The target is a bacterial polymerase beta nucleotidyltransferase domain-containing protein.

Target sequence: MNLAYIKQLVIPIFEKYGVSRASLFGSVIRGEDTEKSDIDILVDVPNGTTLFDMVGIKLDLEEKLKKKVDLVEYKAIKPALKDNILSSQLPIYQTV

Starting nanobody, numbered sequentially along the chain: EVQLVESGGGVVQPGGSLRLSCAASGFTIDDFVMYWYRQAAGIERELIASITFEGVANYVDSVKGRFTISRDNSENTMYLQMNSLRAEDTGLYYCTAESYDYKGGRLVRVAEYWGQGTLVTVSS

The two are predicted to dock like this:
């Protein structure tokens, strides 16, 4: 997995759906992912984002990354896990 | 009983075509995202194509322009039209169906079904 390549691939996807920031997190950051492991991505999405929008983001990402993707909004990070996830996340997208 | 059954695999020469089917029973595919995976010997299973419940298709670069995923909800079946086949397309092809819920800021997979696979062999 090449971080600079990922950052380049996700720009048009995140622009399309109005995502304002995103990061990789979980096992993919530690190099512990397998073919069965989903890529975990944190996202900030606009208010009013629907199930259809989230599935659209997921599938567009999967097309480019060739792996299944799990999406979690930053606001949904459980408090007990927040420090660990945020300290180890790898940013891939941020709007200006 | 929930089941996905792939069919249409076989032996074909390079440049040839095959059409795979993925027939669902025990559930309707209407609200499912459907996927095709392939697995060549000694290699990790790879995602190759997906199609949303609205019929929007996505493909990995290695098959784009050669493969077409489609669905027919009235027949409860998904298809993969494979054209311009190459030796590297040889493998076991699996279909999957997944449904999701979006709650509390998480996209959660609430159902996941897999077929047993159909073998595609591309050889001269």

All structures and effects on binding described here are computed rather than measured.

## Trial 1: T52L+E54D

In terms of predicted binding, T52L+E54D is neither a clear gain nor a loss relative to the starting design, which is retained. In the binder's CDR2 loop, Thr52 only grazes target Leu59, whereas the larger Leu52 rests against both Val55 and Leu59. Shortening binder Glu54 to aspartate removes a marginal contact with target Phe52. The two effects may be small, or may cancel.

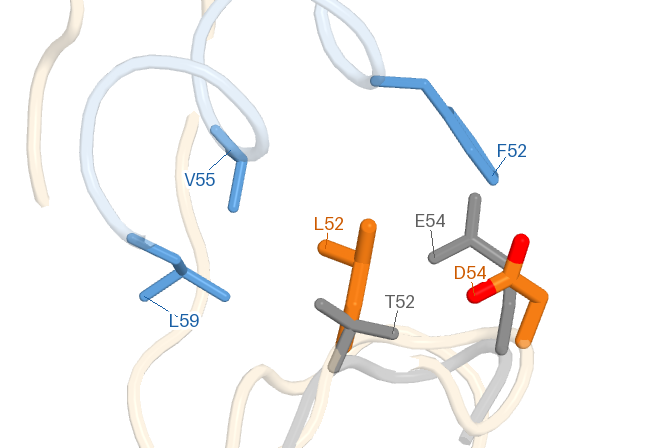
T52L+E54D near target Phe52, Val55 and Leu59, with old side chains gray, new ones orange and target residues blue. Each close-up shows one of several predicted models, with close polar atoms joined by dashes; the discussion ignores those that don't recur across predictions.

## Trial 2: E54D+E98R

Given E54D+E98R, predicted binding drops sharply. Binder Glu98, in CDR3, forms a salt bridge with target Lys68, and arginine would turn this attraction into repulsion. The variant cannot be placed reliably, but since E54D is tolerated in trial 1, the charge reversal is the likelier cause.

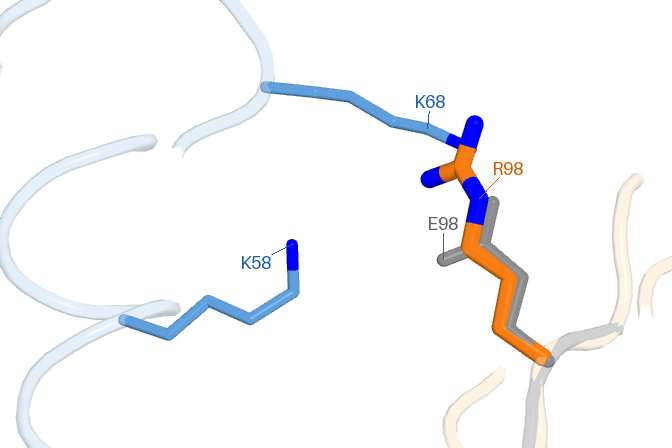
E98R laid onto the earlier design's pose, near target Lys58 and Lys68.

## Trial 3: F53W+E98R

With F53W+E98R in place, predicted binding falls, and the bound arrangement is uncertain. Binder Phe53 lies against target Phe52 and Val55, where tryptophan would offer a bulkier ring. Its effect cannot be separated from that of E98R, which again removes an acidic partner of target Lys68.

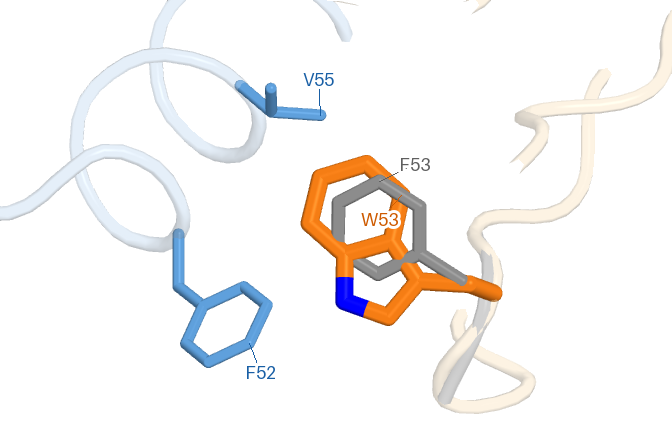
F53W laid onto the earlier design's pose, near target Phe52 and Val55.

## Trial 4: Y100P+D101E+R109I

The predicted change in binding for Y100P+D101E+R109I is a large increase, and this variant becomes the best design so far. Binder Tyr100 contacts target Val55 and hydrogen-bonds to Lys58. Pro100 gives up that bond and sits against the nonpolar Leu51 and Val55, while its ring may also stiffen CDR3. Binder residue 101 only brushes target Leu51, before and after.

Binder Arg109 holds a positive charge near target Lys68, so the neutral Ile109, which just reaches target Lys58, plausibly relieves a repulsion. Elsewhere, binder Tyr35 gains contact with target Lys68 and binder Phe53 with target Leu51, although binder Asp61 now approaches the similarly charged target Glu63. No single substitution can be credited with the gain.

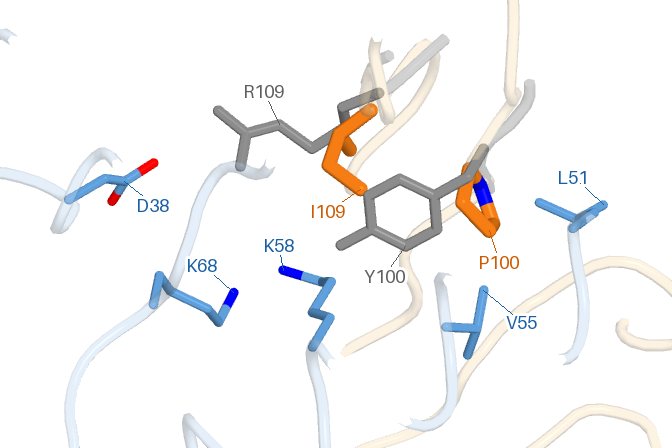
Y100P+R109I with target Asp38, Leu51, Val55, Lys58 and Lys68.

## Trial 5: Y35D+Y102L

For predicted binding, Y35D+Y102L is a large step backward from the best design so far, and yields no dependable complex. Binder Tyr35 contacts target Leu59 and Lys68 and hydrogen-bonds to Glu62, which an aspartate could repel. Binder Tyr102 lies against target Thr49, Thr50, Leu51 and Met54 and hydrogen-bonds to Glu73. Leucine has neither its ring nor its hydroxyl, so both substitutions may contribute.

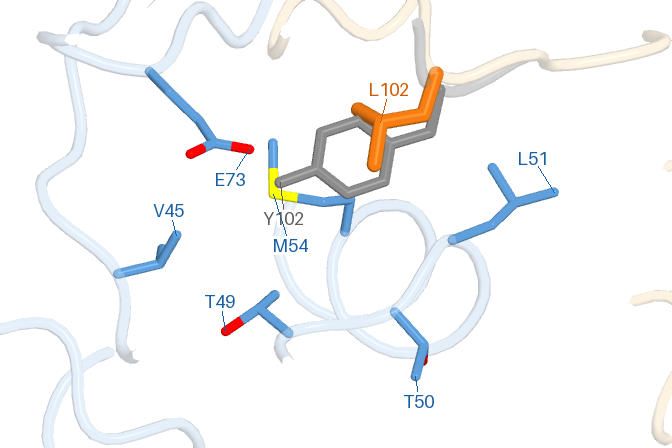
Y102L among target Thr49, Thr50, Leu51, Met54 and Glu73.

## Trial 6: F53L+Y102H+L107F

Given F53L+Y102H+L107F, modelled binding drops steeply, leaving no reliable structure. Leucine at binder position 53 offers less surface to target Leu51, Phe52 and Val55, and binder His102 may fall short of target Glu73. Binder Leu107 fits among target Met54, Val55, Lys58 and Leu71, where phenylalanine could be too bulky.

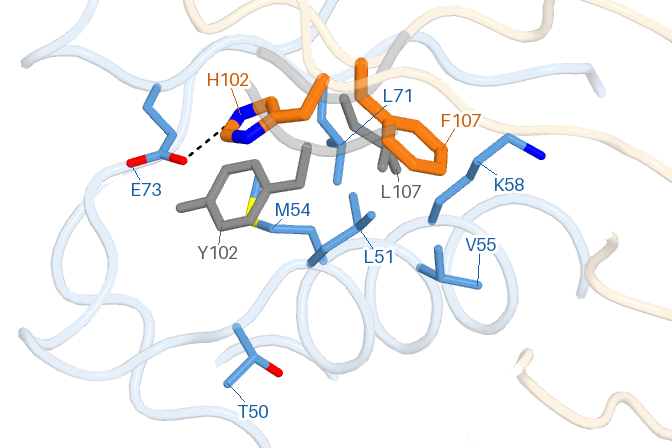
L107F+Y102H with target Met54, Val55, Lys58, Leu71 and Glu73.

## Trial 7: N58M+G104I+L107D

With N58M+G104I+L107D in place, predicted binding falls greatly, and the binder's position is unresolved. Methionine cannot reproduce the hydrogen bonds from binder Asn58 to target Asp60 and Glu63, and aspartate would put a charge in the largely nonpolar site of binder Leu107. Binder Gly104 scarcely meets target Ala76, although isoleucine there could strain the loop.

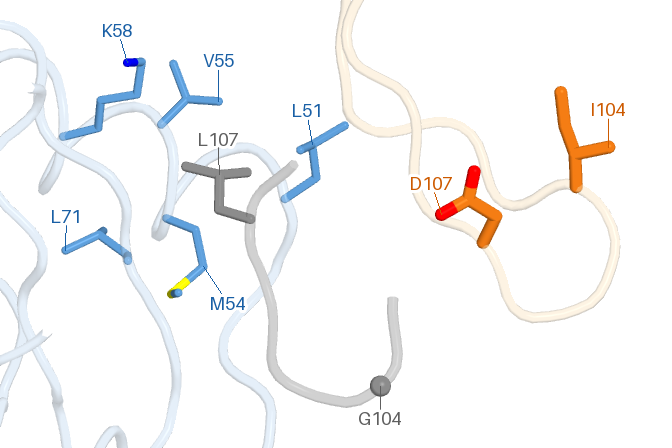
L107D+G104I laid onto the earlier design's pose, with target Met54, Val55, Lys58 and Leu71.

## Trial 8: N58K+Y102E

The computed effect of N58K+Y102E is a large decrease in binding, without a trustworthy pose. Lysine at binder position 58 might complement target Asp60 and Glu63, but need not preserve the asparagine's hydrogen bonds. Replacing binder Tyr102 with glutamate removes the aromatic surface and would set a negative charge beside target Glu73, a plausible source of the loss.

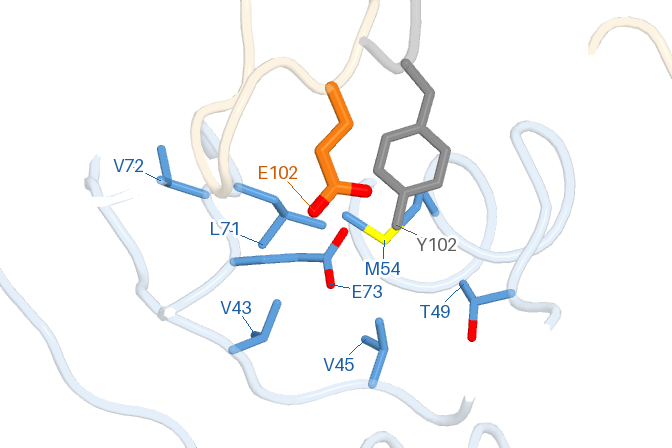
Y102E laid onto the earlier design's pose, with target Thr49, Met54, Leu71 and Glu73.

## Trial 9: Y59H+G104Q

In terms of predicted binding, Y59H+G104Q is an improvement over the best design so far, and both substitutions are carried forward. Before and after, binder residue 59 only skims target Glu63, and binder residue 104 only skims target Ala76. These peripheral contacts do not explain the gain.

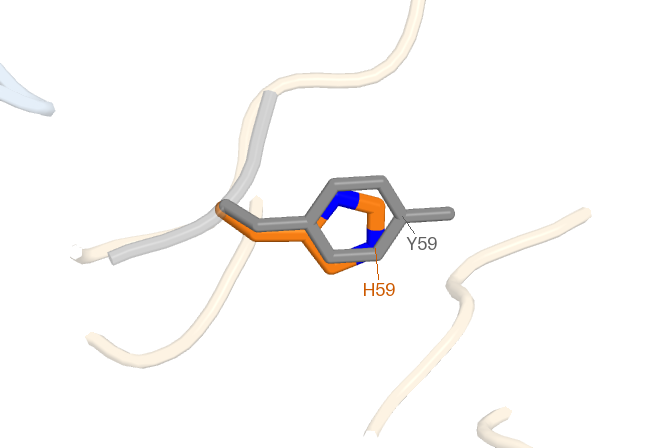
Y59H, with no target residue close enough to be drawn.

## Trial 10: Y102F+E112W

Given Y102F+E112W, expected binding drops sharply, and no convincing complex emerges. Binder Phe102 keeps the ring but lacks the hydroxyl that bonds to target Glu73, while tryptophan cannot form the salt bridge between binder Glu112 and target Lys68. Either missing polar interaction could account for the result.

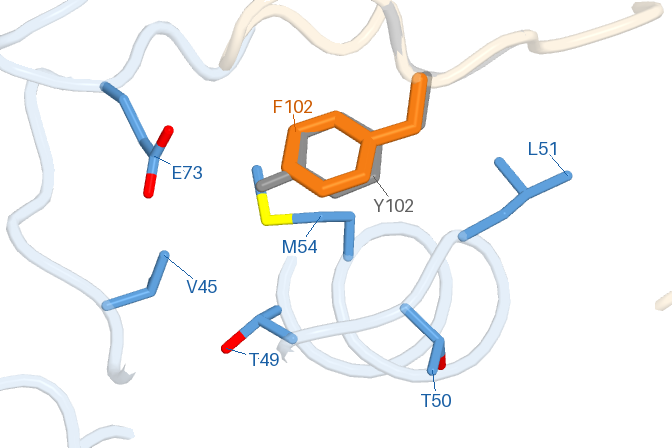
Y102F among target Thr49, Thr50, Leu51, Met54 and Glu73.

## Trial 11: Y102N+G105Y+R106G

With Y102N+G105Y+R106G in place, computed binding falls steeply, and the new contacts are uncertain. Binder Gly105 shares a backbone hydrogen bond with target Glu73, while binder Arg106 rests on target Val72 and bonds to the backbone of Ala76. Shifting the glycine by one position may distort this pairing, and asparagine is probably too small to replace binder Tyr102.

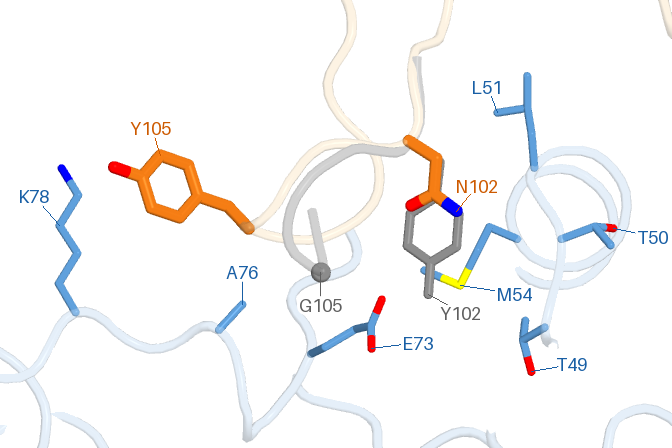
Y102N+G105Y with target Leu51, Met54, Glu73, Ala76 and Lys78.

## Trial 12: E101Y+L107I

The predicted change for E101Y+L107I is a large decrease in binding, with no secure placement of the binder. Binder Glu101 hardly reaches target Leu51, whereas binder Leu107 both fills a nonpolar site and pairs its backbone with target Leu71. Isoleucine branches nearer the backbone and may disturb both interactions, although the bulky binder Tyr101 could also be responsible.

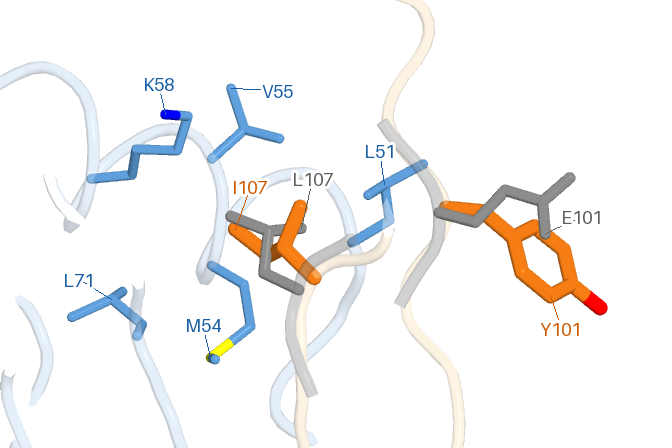
L107I+E101Y with target Leu51, Met54, Val55, Lys58 and Leu71.

## Trial 13: E54D+H59Y+P100I

For modelled binding, E54D+H59Y+P100I is a large step backward from the best design so far. Binder residue 54 still contacts target Phe52, and the restored Tyr59 remains peripheral. Binder Ile100, however, leans on target Lys58 instead of the proline's partners, Leu51 and Val55. Packing is also lost between binder Asn58 and target Glu63, and between binder Tyr102 and target Thr49. Together with trial 4, this suggests that proline's shape matters more than hydrophobicity alone.

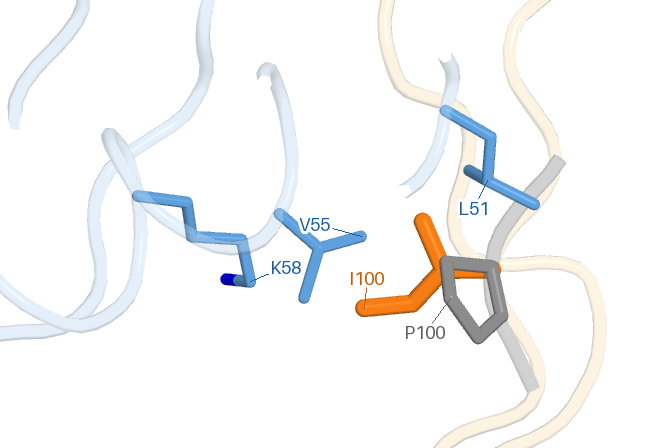
P100I near target Leu51, Val55 and Lys58.

## Trial 14: Y35F+Y102F

Given Y35F+Y102F, predicted binding drops greatly, and the complex is poorly defined. Only the hydroxyls are removed, that of binder Tyr35 from target Glu62 and that of binder Tyr102 from target Glu73. At least one of these hydrogen bonds therefore appears important.

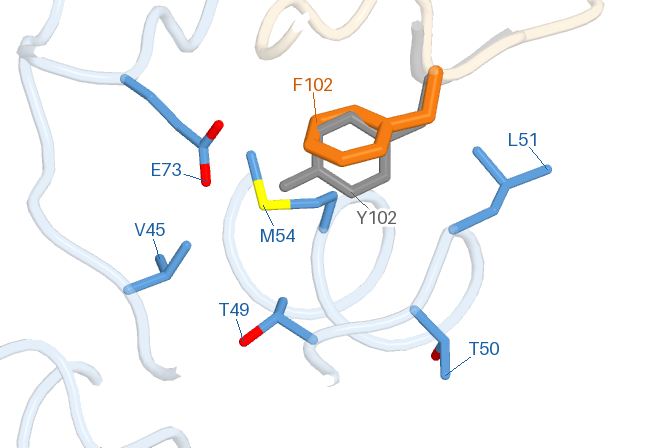
Y102F beside target Val45, Thr49, Leu51, Met54 and Glu73.

## Trial 15: S50Y+H59Y+L107V

With S50Y+H59Y+L107V in place, expected binding falls sharply, and no pose is well supported. The small binder Ser50 sits against target Leu59, where tyrosine may not fit, and valine may underfill the site of binder Leu107. H59Y also reverses part of trial 9, so the cause remains open.

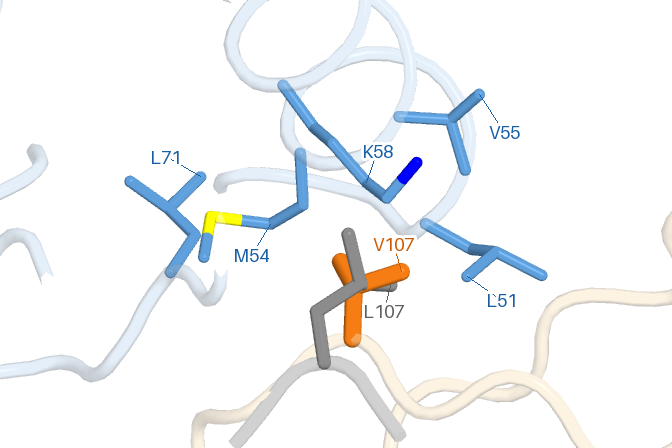
L107V among target Leu51, Met54, Val55, Lys58 and Leu71.

## Trial 16: E54D+E98R+Y102R

The computed change for E54D+E98R+Y102R is a large decrease in binding, with no reliable geometry. In the best design so far, binder Glu54 contacts target Phe52, and binder Glu98 forms salt bridges with target Lys58 and Lys68. Arginine at position 98 probably repels both lysines, while Y102R removes the ring lying against target Leu51 and Met54.

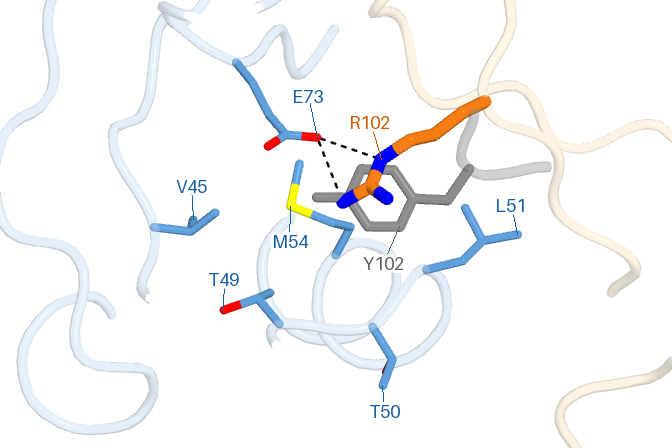
Y102R among target Thr49, Thr50, Leu51, Met54 and Glu73.

## Trial 17: F53W+Y102R

In terms of predicted binding, F53W+Y102R is a large step backward from the best design so far. Binder Trp53 keeps the contacts with target Leu51, Phe52 and Val55, and binder Thr52 now reaches target Phe52. Binder Arg102 still touches target Met54, forms a salt bridge with Glu73 and bonds to the backbone of Thr49, but loses most of the tyrosine's packing and approaches the positive target Lys75. Binder Pro100 also leaves target Leu51, and binder Glu112 loses its bridge to target Lys68. The new interactions apparently cannot offset these losses.

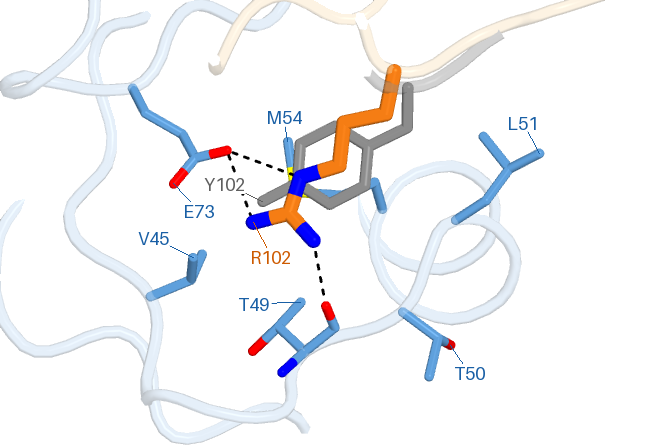
Y102R beside target Val45, Thr49, Leu51, Met54 and Glu73.

## What the predictions favor

The best design overall comes from trial 9 and carries Y59H+Y100P+D101E+G104Q+R109I. It is predicted to bind far better than the start, with moderate confidence in the modelled interface.

Final sequence: EVQLVESGGGVVQPGGSLRLSCAASGFTIDDFVMYWYRQAAGIERELIASITFEGVANHVDSVKGRFTISRDNSENTMYLQMNSLRAEDTGLYYCTAESPEYKQGRLVIVAEYWGQGTLVTVSS

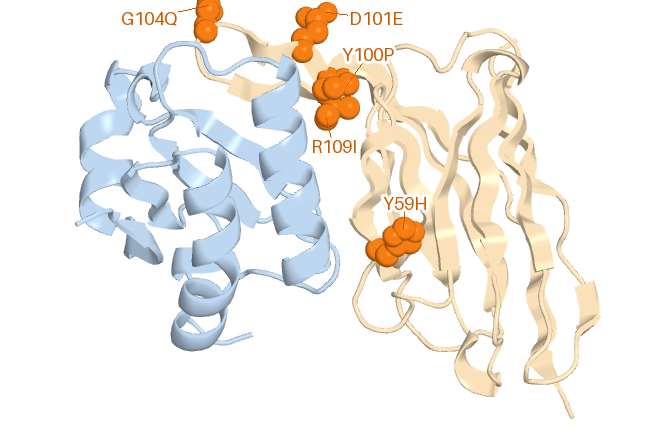
The final complex, with the target pale blue, the binder pale orange and side chains that differ from the start as orange spheres.

The predictions favor close nonpolar cover of the target's helical face at Leu51, Phe52, Met54, Val55 and Leu59. The binder supplies this chiefly through an aromatic residue at 53, proline at 100 and leucine at 107, with the small Val33 and Ser50 alongside. Its tyrosines at 35 and 102 combine packing with hydrogen bonds to target Glu62 and Glu73. Binder Asn58 bonds to target Asp60 and Glu63, and the backbones of binder Gly105 and Leu107 pair with the target strand at Glu73 and Leu71. Near target Lys58 and Lys68, the favored binder is acidic at 98 and 112 and neutral at 109.

Because substitutions always come in groups, these preferences remain inferences. With that caveat, the predictions argue against positive charge near those lysines, loss of the tyrosine rings or hydroxyls, and even conservative replacement of binder Leu107.